# Antibody changes against a Thiocapsa acyl carrier protein

Target, acyl carrier protein from Thiocapsa (residues unprefixed): MIKAVNIDTLSACIKELFPDAADVIIGSETLLDDIPGWDSMSAVNLQTYLATAFGVTTPEEMLSSETSVGEIIEQIRNG

Starting antibody Fv (heavy chain H:, light chain L:, each numbered sequentially): VH: EVQLVQSGAEVKKPGESLKISCKGSGYDFTEGRIGWVRQMPGKGLEWMGFINPQDSKINYAPSFQGQVTISADKSISTAYLQWSSLKASDTAMYYCARGNPFGRAGVLASWGQGTLVTVSS VL: DIQMTQSPSSLSASVGDRVTITCRASQSISKFLAWYQQKPGKAPKLLIYAASTLQSGVPSRFSGSGSGTDFTLTISSLQPEDFATYYCQQVFERPLTFGQGTKVEIK

Modelled complex:
């Protein structure tokens, strides 16, 4: 099922992919590198998960340590 | 409108402590990281680090790790940059700036006016 | 760390000239580059982000291009108020390094 993208739905997706982040407050300014469990393989995993959850493709190079959750939302909304 | 107002210029001696401030207004202070940028006299810009005011998580540039302390008090919409023992080489202009809360966080869209710190005997 | 190298270090130009400033990254930063203008005694001002997106309120004579390692800032018709130092900054990965700056002087 394709979900509407917002901070709540994206946060839920991140916590599914990164269970150690269950207690982390995820806001629009949260950086990917700040998520417990983020590593060099995470960009590919997140890209795949975003495609499944929201029906969109993000370039892998866009998903770096300095990418914010808010940037991901805007990319998905604006294509 | 987004405004960042910094504390006034400081003249200090080596070995003294100092805490300078950056007060945000016109927006939700917890939205957007606050970065600190040093500009030594006649030199370029150096990213020192930033803080997320929402959770107080700090990221320092390696060359500033252990040299300064970045902090924030979101109840008064203020970020701080602090030295425990100033050196003459700390003489510089220090800017705070707000990162983009909805895009690439390192992009510094709003800047404070700067705080000149002069450290001399 | 990603090093950012600007060229030239300084230039002199006349009002109305087309001015081009380049910035090279030591490794690919995709399009995650910002340009800032700093006038003497003033805080820097964001001009361009994401390599080519103009910040709100910035005159259309400013433009940016590039991706990967090579980026340019262009001023299509230099104005007297464009006397300033220009900095690029990579925002791809920490530490978020700046170029050394390019000083633009008006003849």
């Amino acid at each position: 099922m394709i979900k509407a993208v917002n901070i709540d739905t994206l946060s839920a997706c991140i916590k599914e992919l990164f269970p150690d982040a269950a207690d982390v407050i995820i806001g629009s300014e949260t950086l990917l590198d700040d998520i417990p469990g983020w590593d060099s393989m995470s960009a590919v995993n997140l890209q795949t998960y975003l495609a499944t959850a929201f029906g969109v493709t993000t370039p892998e190079e866009m998903l770096s340590s300095e990418t914010s959750v808010g940037e991901i939302i805007e990319q998905i909304r604006n294509g | 409108e987004v405004q960042l107002v910094q504390s006034g210029a400081e003249v200090k001696k080596p070995g003294e402590s100092l805490k300078i401030s950056c007060k945000g207004s016109g927006y939700d202070f917890t939205e957007g990281r606050i970065g600190w940028v040093r500009q030594m006299p006649g030199k370029g810009l150096e990213w020192m680090g930033f803080i997320n005011p929402q959770d107080s998580k700090i990221n320092y540039a390696p060359s500033f790790q252990g040299q300064v302390t970045i902090s924030a008090d979101k109840s008064i919409s203020t970020a701080y940059l602090q030295w425990s023992s100033l050196k003459a080489s700390d003489t510089a202009m220090y800017y705070c700036a707000r990162g983009n809360p909805f895009g690439r966080a390192g992009v510094l869209a709003s800047w404070g006016q700067g705080t000149l710190v002069t450290v001399s005997s | 760390d990603i090093q950012m190298t600007q060229s030239p270090s300084s230039l002199s130009a006349s009002v109305g000239d087309r001015v081009t400033i380049t910035c090279r990254a030591s490794q690919s930063i995709s399009k995650f580059l910002a340009w800032y203008q700093q006038k003497p005694g003033k805080a820097p001002k964001l001009l361009i982000y994401a390599a080519s997106t103009l910040q709100s309120g910035v005159p259309s004579r400013f433009s940016g291009s590039g991706s990967g390692t090579d980026f340019t800032l262009t001023i299509s018709s230099l104005q007297p108020e464009d006397f300033a130092t220009y900095y690029c900054q990579q925002v791809f990965e920490r530490p978020l390094t700046f170029g050394q700056g390019t000083k633009v002087e008006i003849k």

All structures and binding effects here are computed predictions, not experimental measurements.

## 1. H:R33Y

With H:R33Y in CDR-H1, binding was predicted to be poorer. The change traded a positive charge for an aromatic ring, but neither the start nor the mutant could be placed reliably on the target, so contacts offered no explanation.

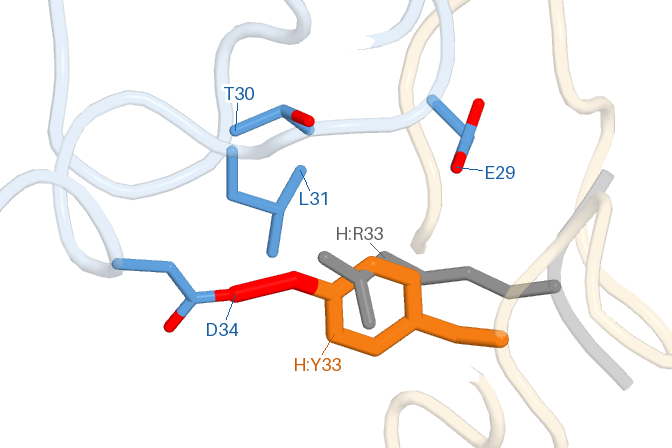
H:R33Y near target E29, L31 and D34, with the old side chain gray, the new one orange and target residues blue. Each close-up shows one of several predicted models, with close polar atoms joined by dashes; a bond that most other predictions lack is treated as absent in the text.

## 2. H:R33K, H:K57R and L:S30F

H:R33K, H:K57R (CDR-H2) and L:S30F (CDR-L1) together were expected to impair binding. Two changes conserved charge and the third added a ring. The binding mode stayed uncertain, and the starting design remained the current lead.

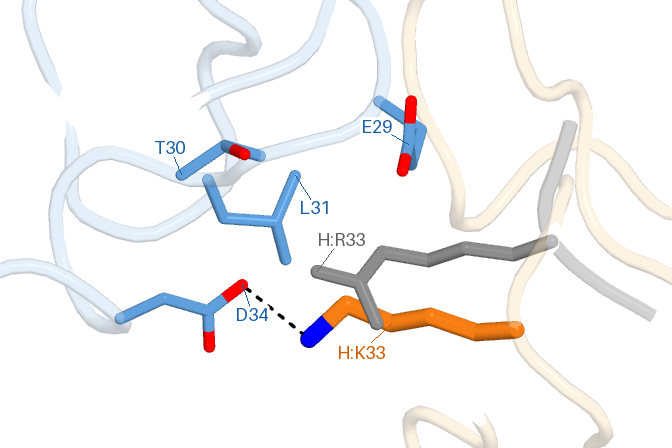
H:R33K beside target E29, T30, L31 and D34.

## 3. H:F102W

The prediction for H:F102W, in CDR-H3, was a large improvement. A defined complex emerged, with H:W102 lying against target I7, G70, I73 and E74 in helices and S28 in a loop. The larger indole plausibly covered this partly hydrophobic patch better than phenylalanine could. This mutant became the current lead.

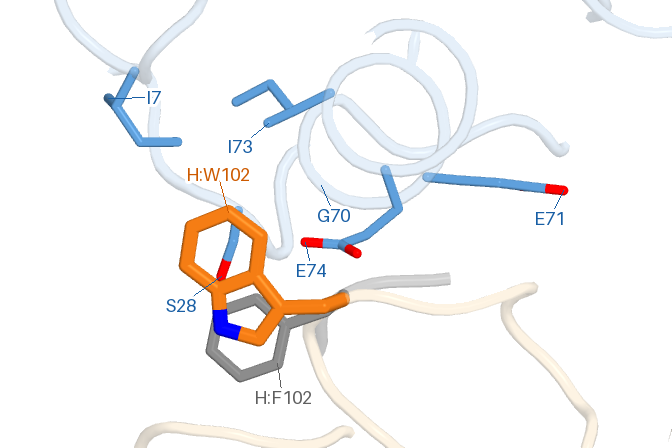
H:F102W with target I7, S28, G70, I73 and E74.

## 4. H:G32P and H:R33E

With H:G32P and H:R33E, the modelled complex seemed much more loosely bound. In the current lead, the H:G32 backbone hydrogen-bonded to target E29, while H:R33 bonded to the E29 backbone, rested on L31 and formed a salt bridge with D34. The mutant had no dependable placement. Proline restricts the backbone and glutamate could repel these acids, so either may have contributed.

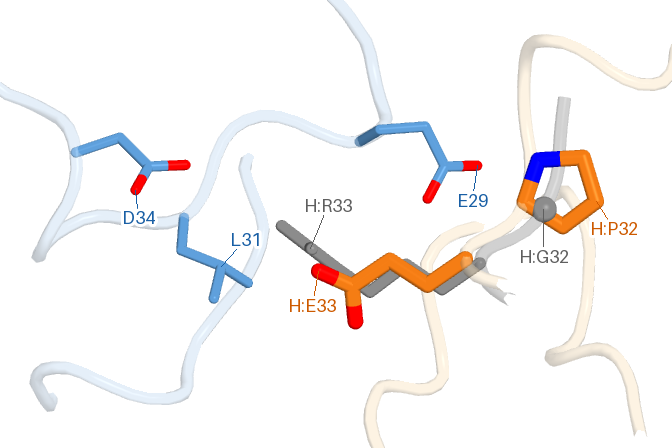
H:G32P and H:R33E, laid onto the earlier pose, near target E29, L31 and D34.

## 5. H:R33W, H:K57Y and L:S30N

The set H:R33W, H:K57Y and L:S30N was predicted to be strongly unfavorable for binding. It removed both partners of target D34, the salt bridges from H:R33 and H:K57, and replaced the serine that lay against E61. The complex became uncertain, perhaps through loss of charge pairing.

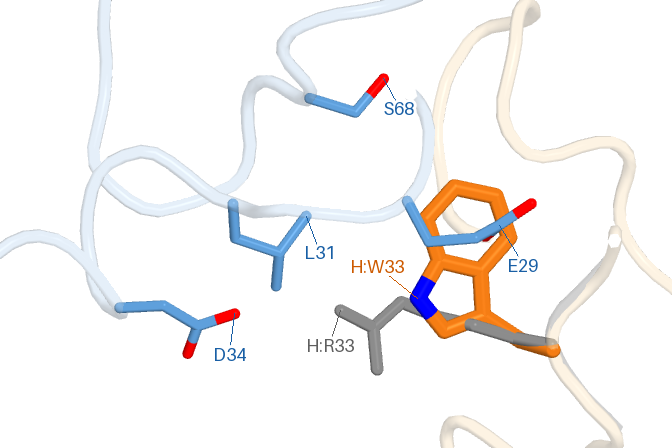
H:R33W, laid onto the earlier pose, near target E29, L31 and D34.

## 6. H:E31D, H:W102Y and H:G103W

When H:E31D, H:W102Y and H:G103W were combined, predicted binding was comparable. H:D31 grazed target E29 as before. H:Y102 kept G70, I73 and E74 but lost I7 and S28, and H:W103 exchanged glycine's backbone hydrogen bond to S68 for light contact with S68 and E71. H:R33 switched its salt bridge from D34 to E29. A smaller aromatic at H:102 seemed tolerable in this combination, but the current lead stayed.

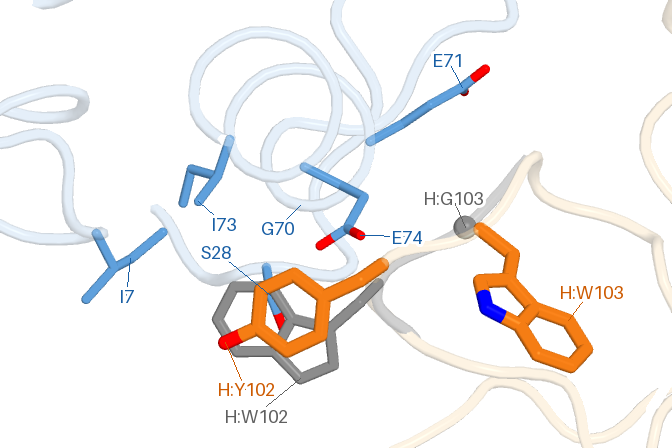
H:W102Y and H:G103W with target I7, S28, G70, I73 and E74.

## 7. H:R33G and H:G103D

H:R33G with H:G103D was predicted to impair binding. The antibody adopted a different pose in which neither new residue held a lasting contact. Removing a positive charge while adding a negative one likely suited this acidic surface poorly.

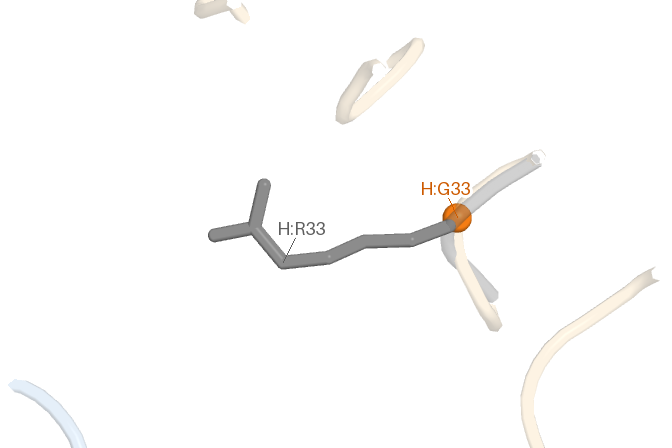
H:R33G, with the old binder laid onto the new pose and no target residue close enough to draw.

## 8. H:R104H

For H:R104H, in CDR-H3, the model indicated a setback. Arginine had lain against target E66 and E71, hydrogen-bonded to T67 and formed a salt bridge with E71. Histidine made hydrogen bonds to S64 and E71, and H:A105 gained contacts, but the salt bridge disappeared. Extra hydrogen bonds apparently could not replace a full charge.

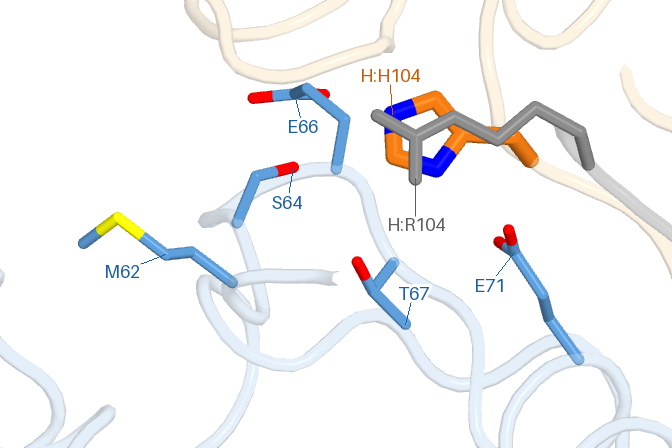
H:R104H among target S64, E66, T67 and E71.

## 9. H:R104Y

With H:R104Y, the predicted complex seemed far more loosely bound, and its geometry became unreliable. Like the mostly neutral histidine, tyrosine could not supply a positive charge between target E66 and E71, and its bulk may have added to the cost.

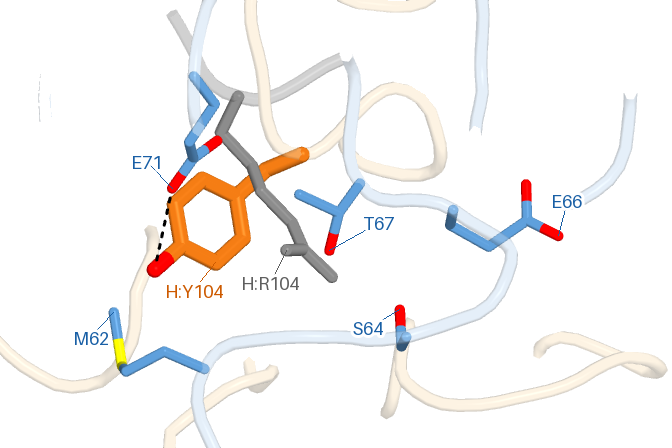
H:R104Y near target E66, T67 and E71.

## 10. L:R94N

L:R94N, in CDR-L3, was computed to be unfavorable for binding. Arginine had formed salt bridges with target D33 and E66, whereas the mutant had no clear binding mode. Short, neutral asparagine presumably could not link the two acids.

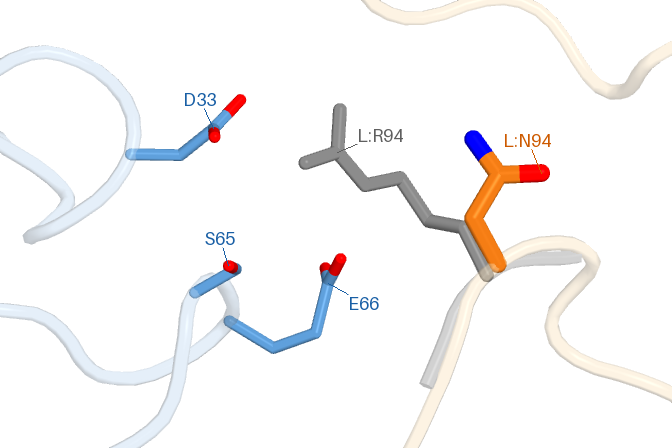
L:R94N, laid onto the earlier pose, near target D33, S65 and E66.

## 11. H:D55N and L:S30Y

Once H:D55N and L:S30Y were made, binding was expected to be better. H:55, in CDR-H2, had no persistent contact either way, and L:Y30 lay against target E61 as serine had. H:R33 gained a salt bridge with E29 and H:Q54 settled against it, while H:G103 lost its bond to S68. Less negative charge or broader coverage of E61 could explain the gain. Both changes entered the current lead.

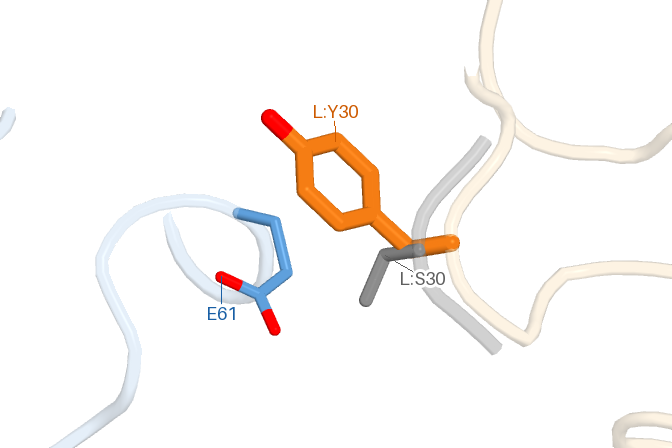
L:S30Y beside target E61.

## 12. H:N100K, H:G103Q and L:F32Y

H:N100K, H:G103Q and L:F32Y together were predicted to improve binding. H:K100, in CDR-H3, lost asparagine's faint contact with target E29, and H:Q103 only brushed S68, E71 and E74. L:Y32, in CDR-L1, traded packing against E61 for glancing contacts with E61, M62 and E71. H:Q54 gained a hydrogen bond to S28, though H:W102 lost E74 and H:E31 came close to the like-charged E29. These mixed contacts did not explain the gain, although added positive charge may have helped. All three changes were carried forward.

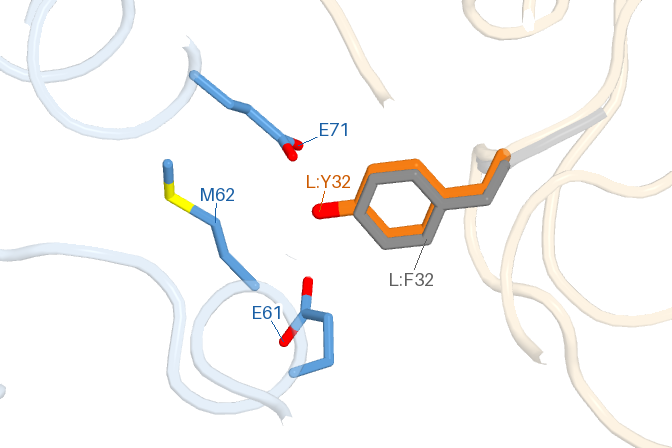
L:F32Y with target E61, M62 and E71.

## 13. H:R33Y, H:K57H and H:W102G

The forecast for H:R33Y, H:K57H and H:W102G was a major setback. H:Y33 and H:H57 both hydrogen-bonded to target D34, but the salt bridge to E29 vanished, as did bonds from H:N52 to E29 and H:Q54 to S28. H:G102 merely skimmed the patch tryptophan had covered. New polar contacts apparently could not offset these combined losses.

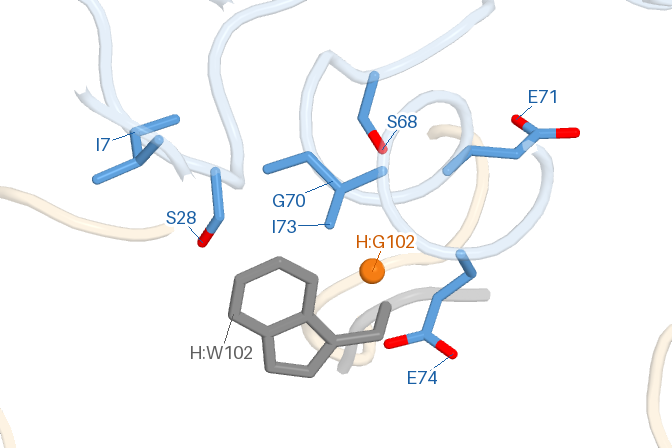
H:W102G with target I7, S28, G70 and I73.

## 14. L:Y30R

With L:Y30R, the modelled complex seemed more loosely bound. Arginine stayed against target E61 and added a salt bridge, and H:R33 regained D34, but H:G32 lost its backbone bond to E29. The contacts did not clearly account for the result: pairing with a nearby acid was no guarantee of a gain.

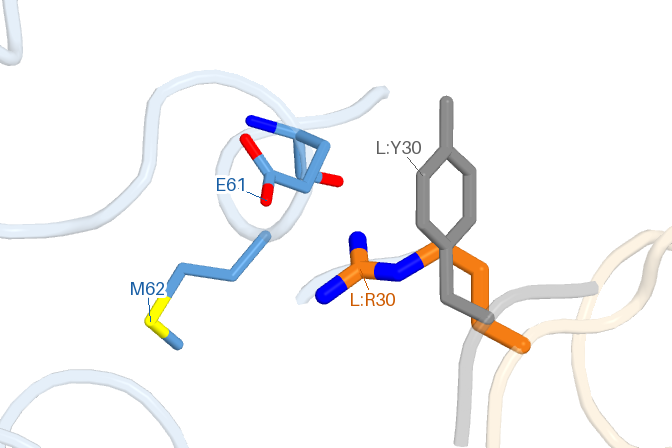
L:Y30R beside target E61 and M62.

## 15. H:Q54Y

H:Q54Y, in CDR-H2, was expected to be unfavorable for binding. Glutamine had hydrogen-bonded to target S28 and to the backbones of S28 and E29. Tyrosine rested against I25 instead, and the H:G32 bond to E29 was also lost. A flexible amide seemed to suit this loop better than a ring.

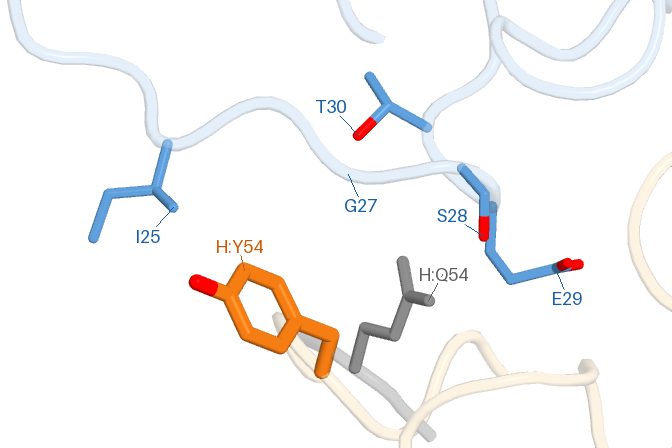
H:Q54Y near target I25, S28 and E29.

## 16. H:G32Y, H:F50V and H:R104L

After H:G32Y, H:F50V and H:R104L, predicted binding was much poorer. These changes enlarged the glycine bonded to target E29, shrank the CDR-H2 residue covering L31 and removed the charge paired with E71. No reliable complex remained. Blame could not be divided, though the result fit the earlier H:R104 mutants.

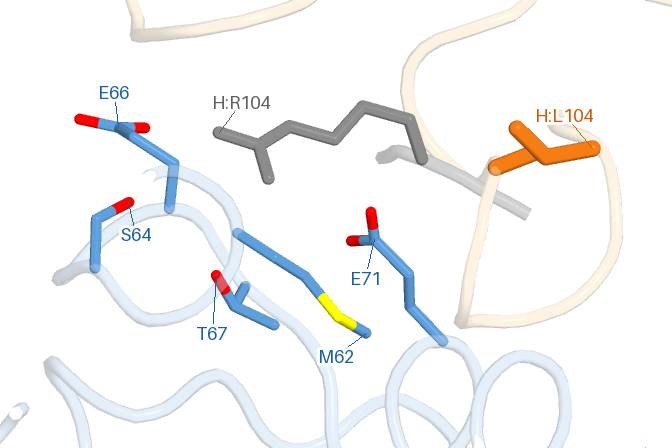
H:R104L, laid onto the earlier pose, near target E66, T67 and E71.

## 17. H:R33Y, H:A105L and L:Y30S

H:R33Y, H:A105L and L:Y30S were computed to impair binding severely. The mutant could not be positioned with confidence. It gave up the H:R33 salt bridge to target E29 and the ring against E61, and may have crowded the spot where H:A105, in CDR-H3, had lightly touched L31, E66 and E71.

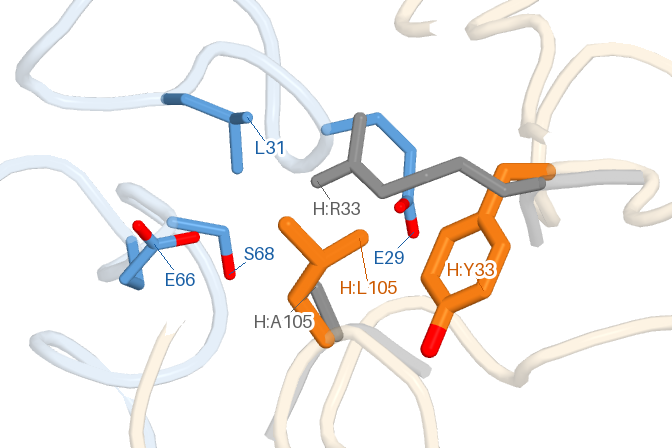
H:R33Y and H:A105L, laid onto the earlier pose, near target E29, L31 and E66.

## 18. H:A105Q

H:A105Q amounted to a large predicted setback. Glutamine lay against target E29 instead of alanine's neighbors, and both H:G32 and H:N52 lost their hydrogen bonds to E29, despite contacts gained elsewhere. The longer side chain probably disturbed how the antibody held this loop.

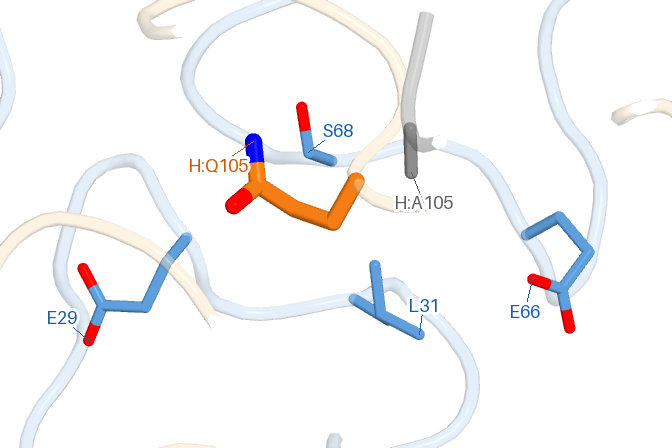
H:A105Q among target E29, L31, E66 and S68.

## What the predictions favor

The best design was mutant 12, carrying H:D55N, H:N100K, H:F102W, H:G103Q, L:S30Y and L:F32Y. It had a confidently modelled interface and was predicted to bind far better than the start.

Final sequence: VH: EVQLVQSGAEVKKPGESLKISCKGSGYDFTEGRIGWVRQMPGKGLEWMGFINPQNSKINYAPSFQGQVTISADKSISTAYLQWSSLKASDTAMYYCARGKPWQRAGVLASWGQGTLVTVSS VL: DIQMTQSPSSLSASVGDRVTITCRASQSIYKYLAWYQQKPGKAPKLLIYAASTLQSGVPSRFSGSGSGTDFTLTISSLQPEDFATYYCQQVFERPLTFGQGTKVEIK

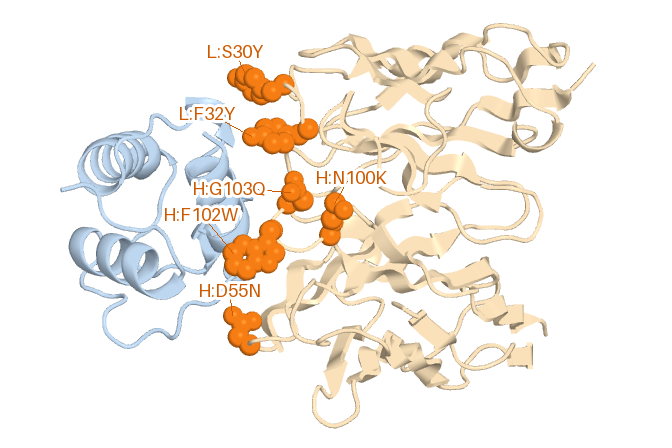
The final complex, with the target pale blue, the antibody pale orange and side chains that differ from the start as orange spheres.

The predictions favored a large aromatic at H:102, with tryptophan covering target I7, S28, G70 and I73. Around it, they favored arginines facing acids: H:R104 at E71, L:R94 at D33 and E66, and H:R33 at E29, although the evidence for H:R33 came mostly from combined changes.

The target's S28 to L31 loop was held by hydrogen bonds from the H:G32 backbone and the amide residues H:N52 and H:Q54, with H:F50 against L31. The models preferred small alanine at H:105, and tyrosine over arginine against E61 at L:30.

The changes to avoid were those that neutralized the key arginines, added bulk at H:54 or H:105, or gained a new contact at the expense of the hydrogen bonds around E29.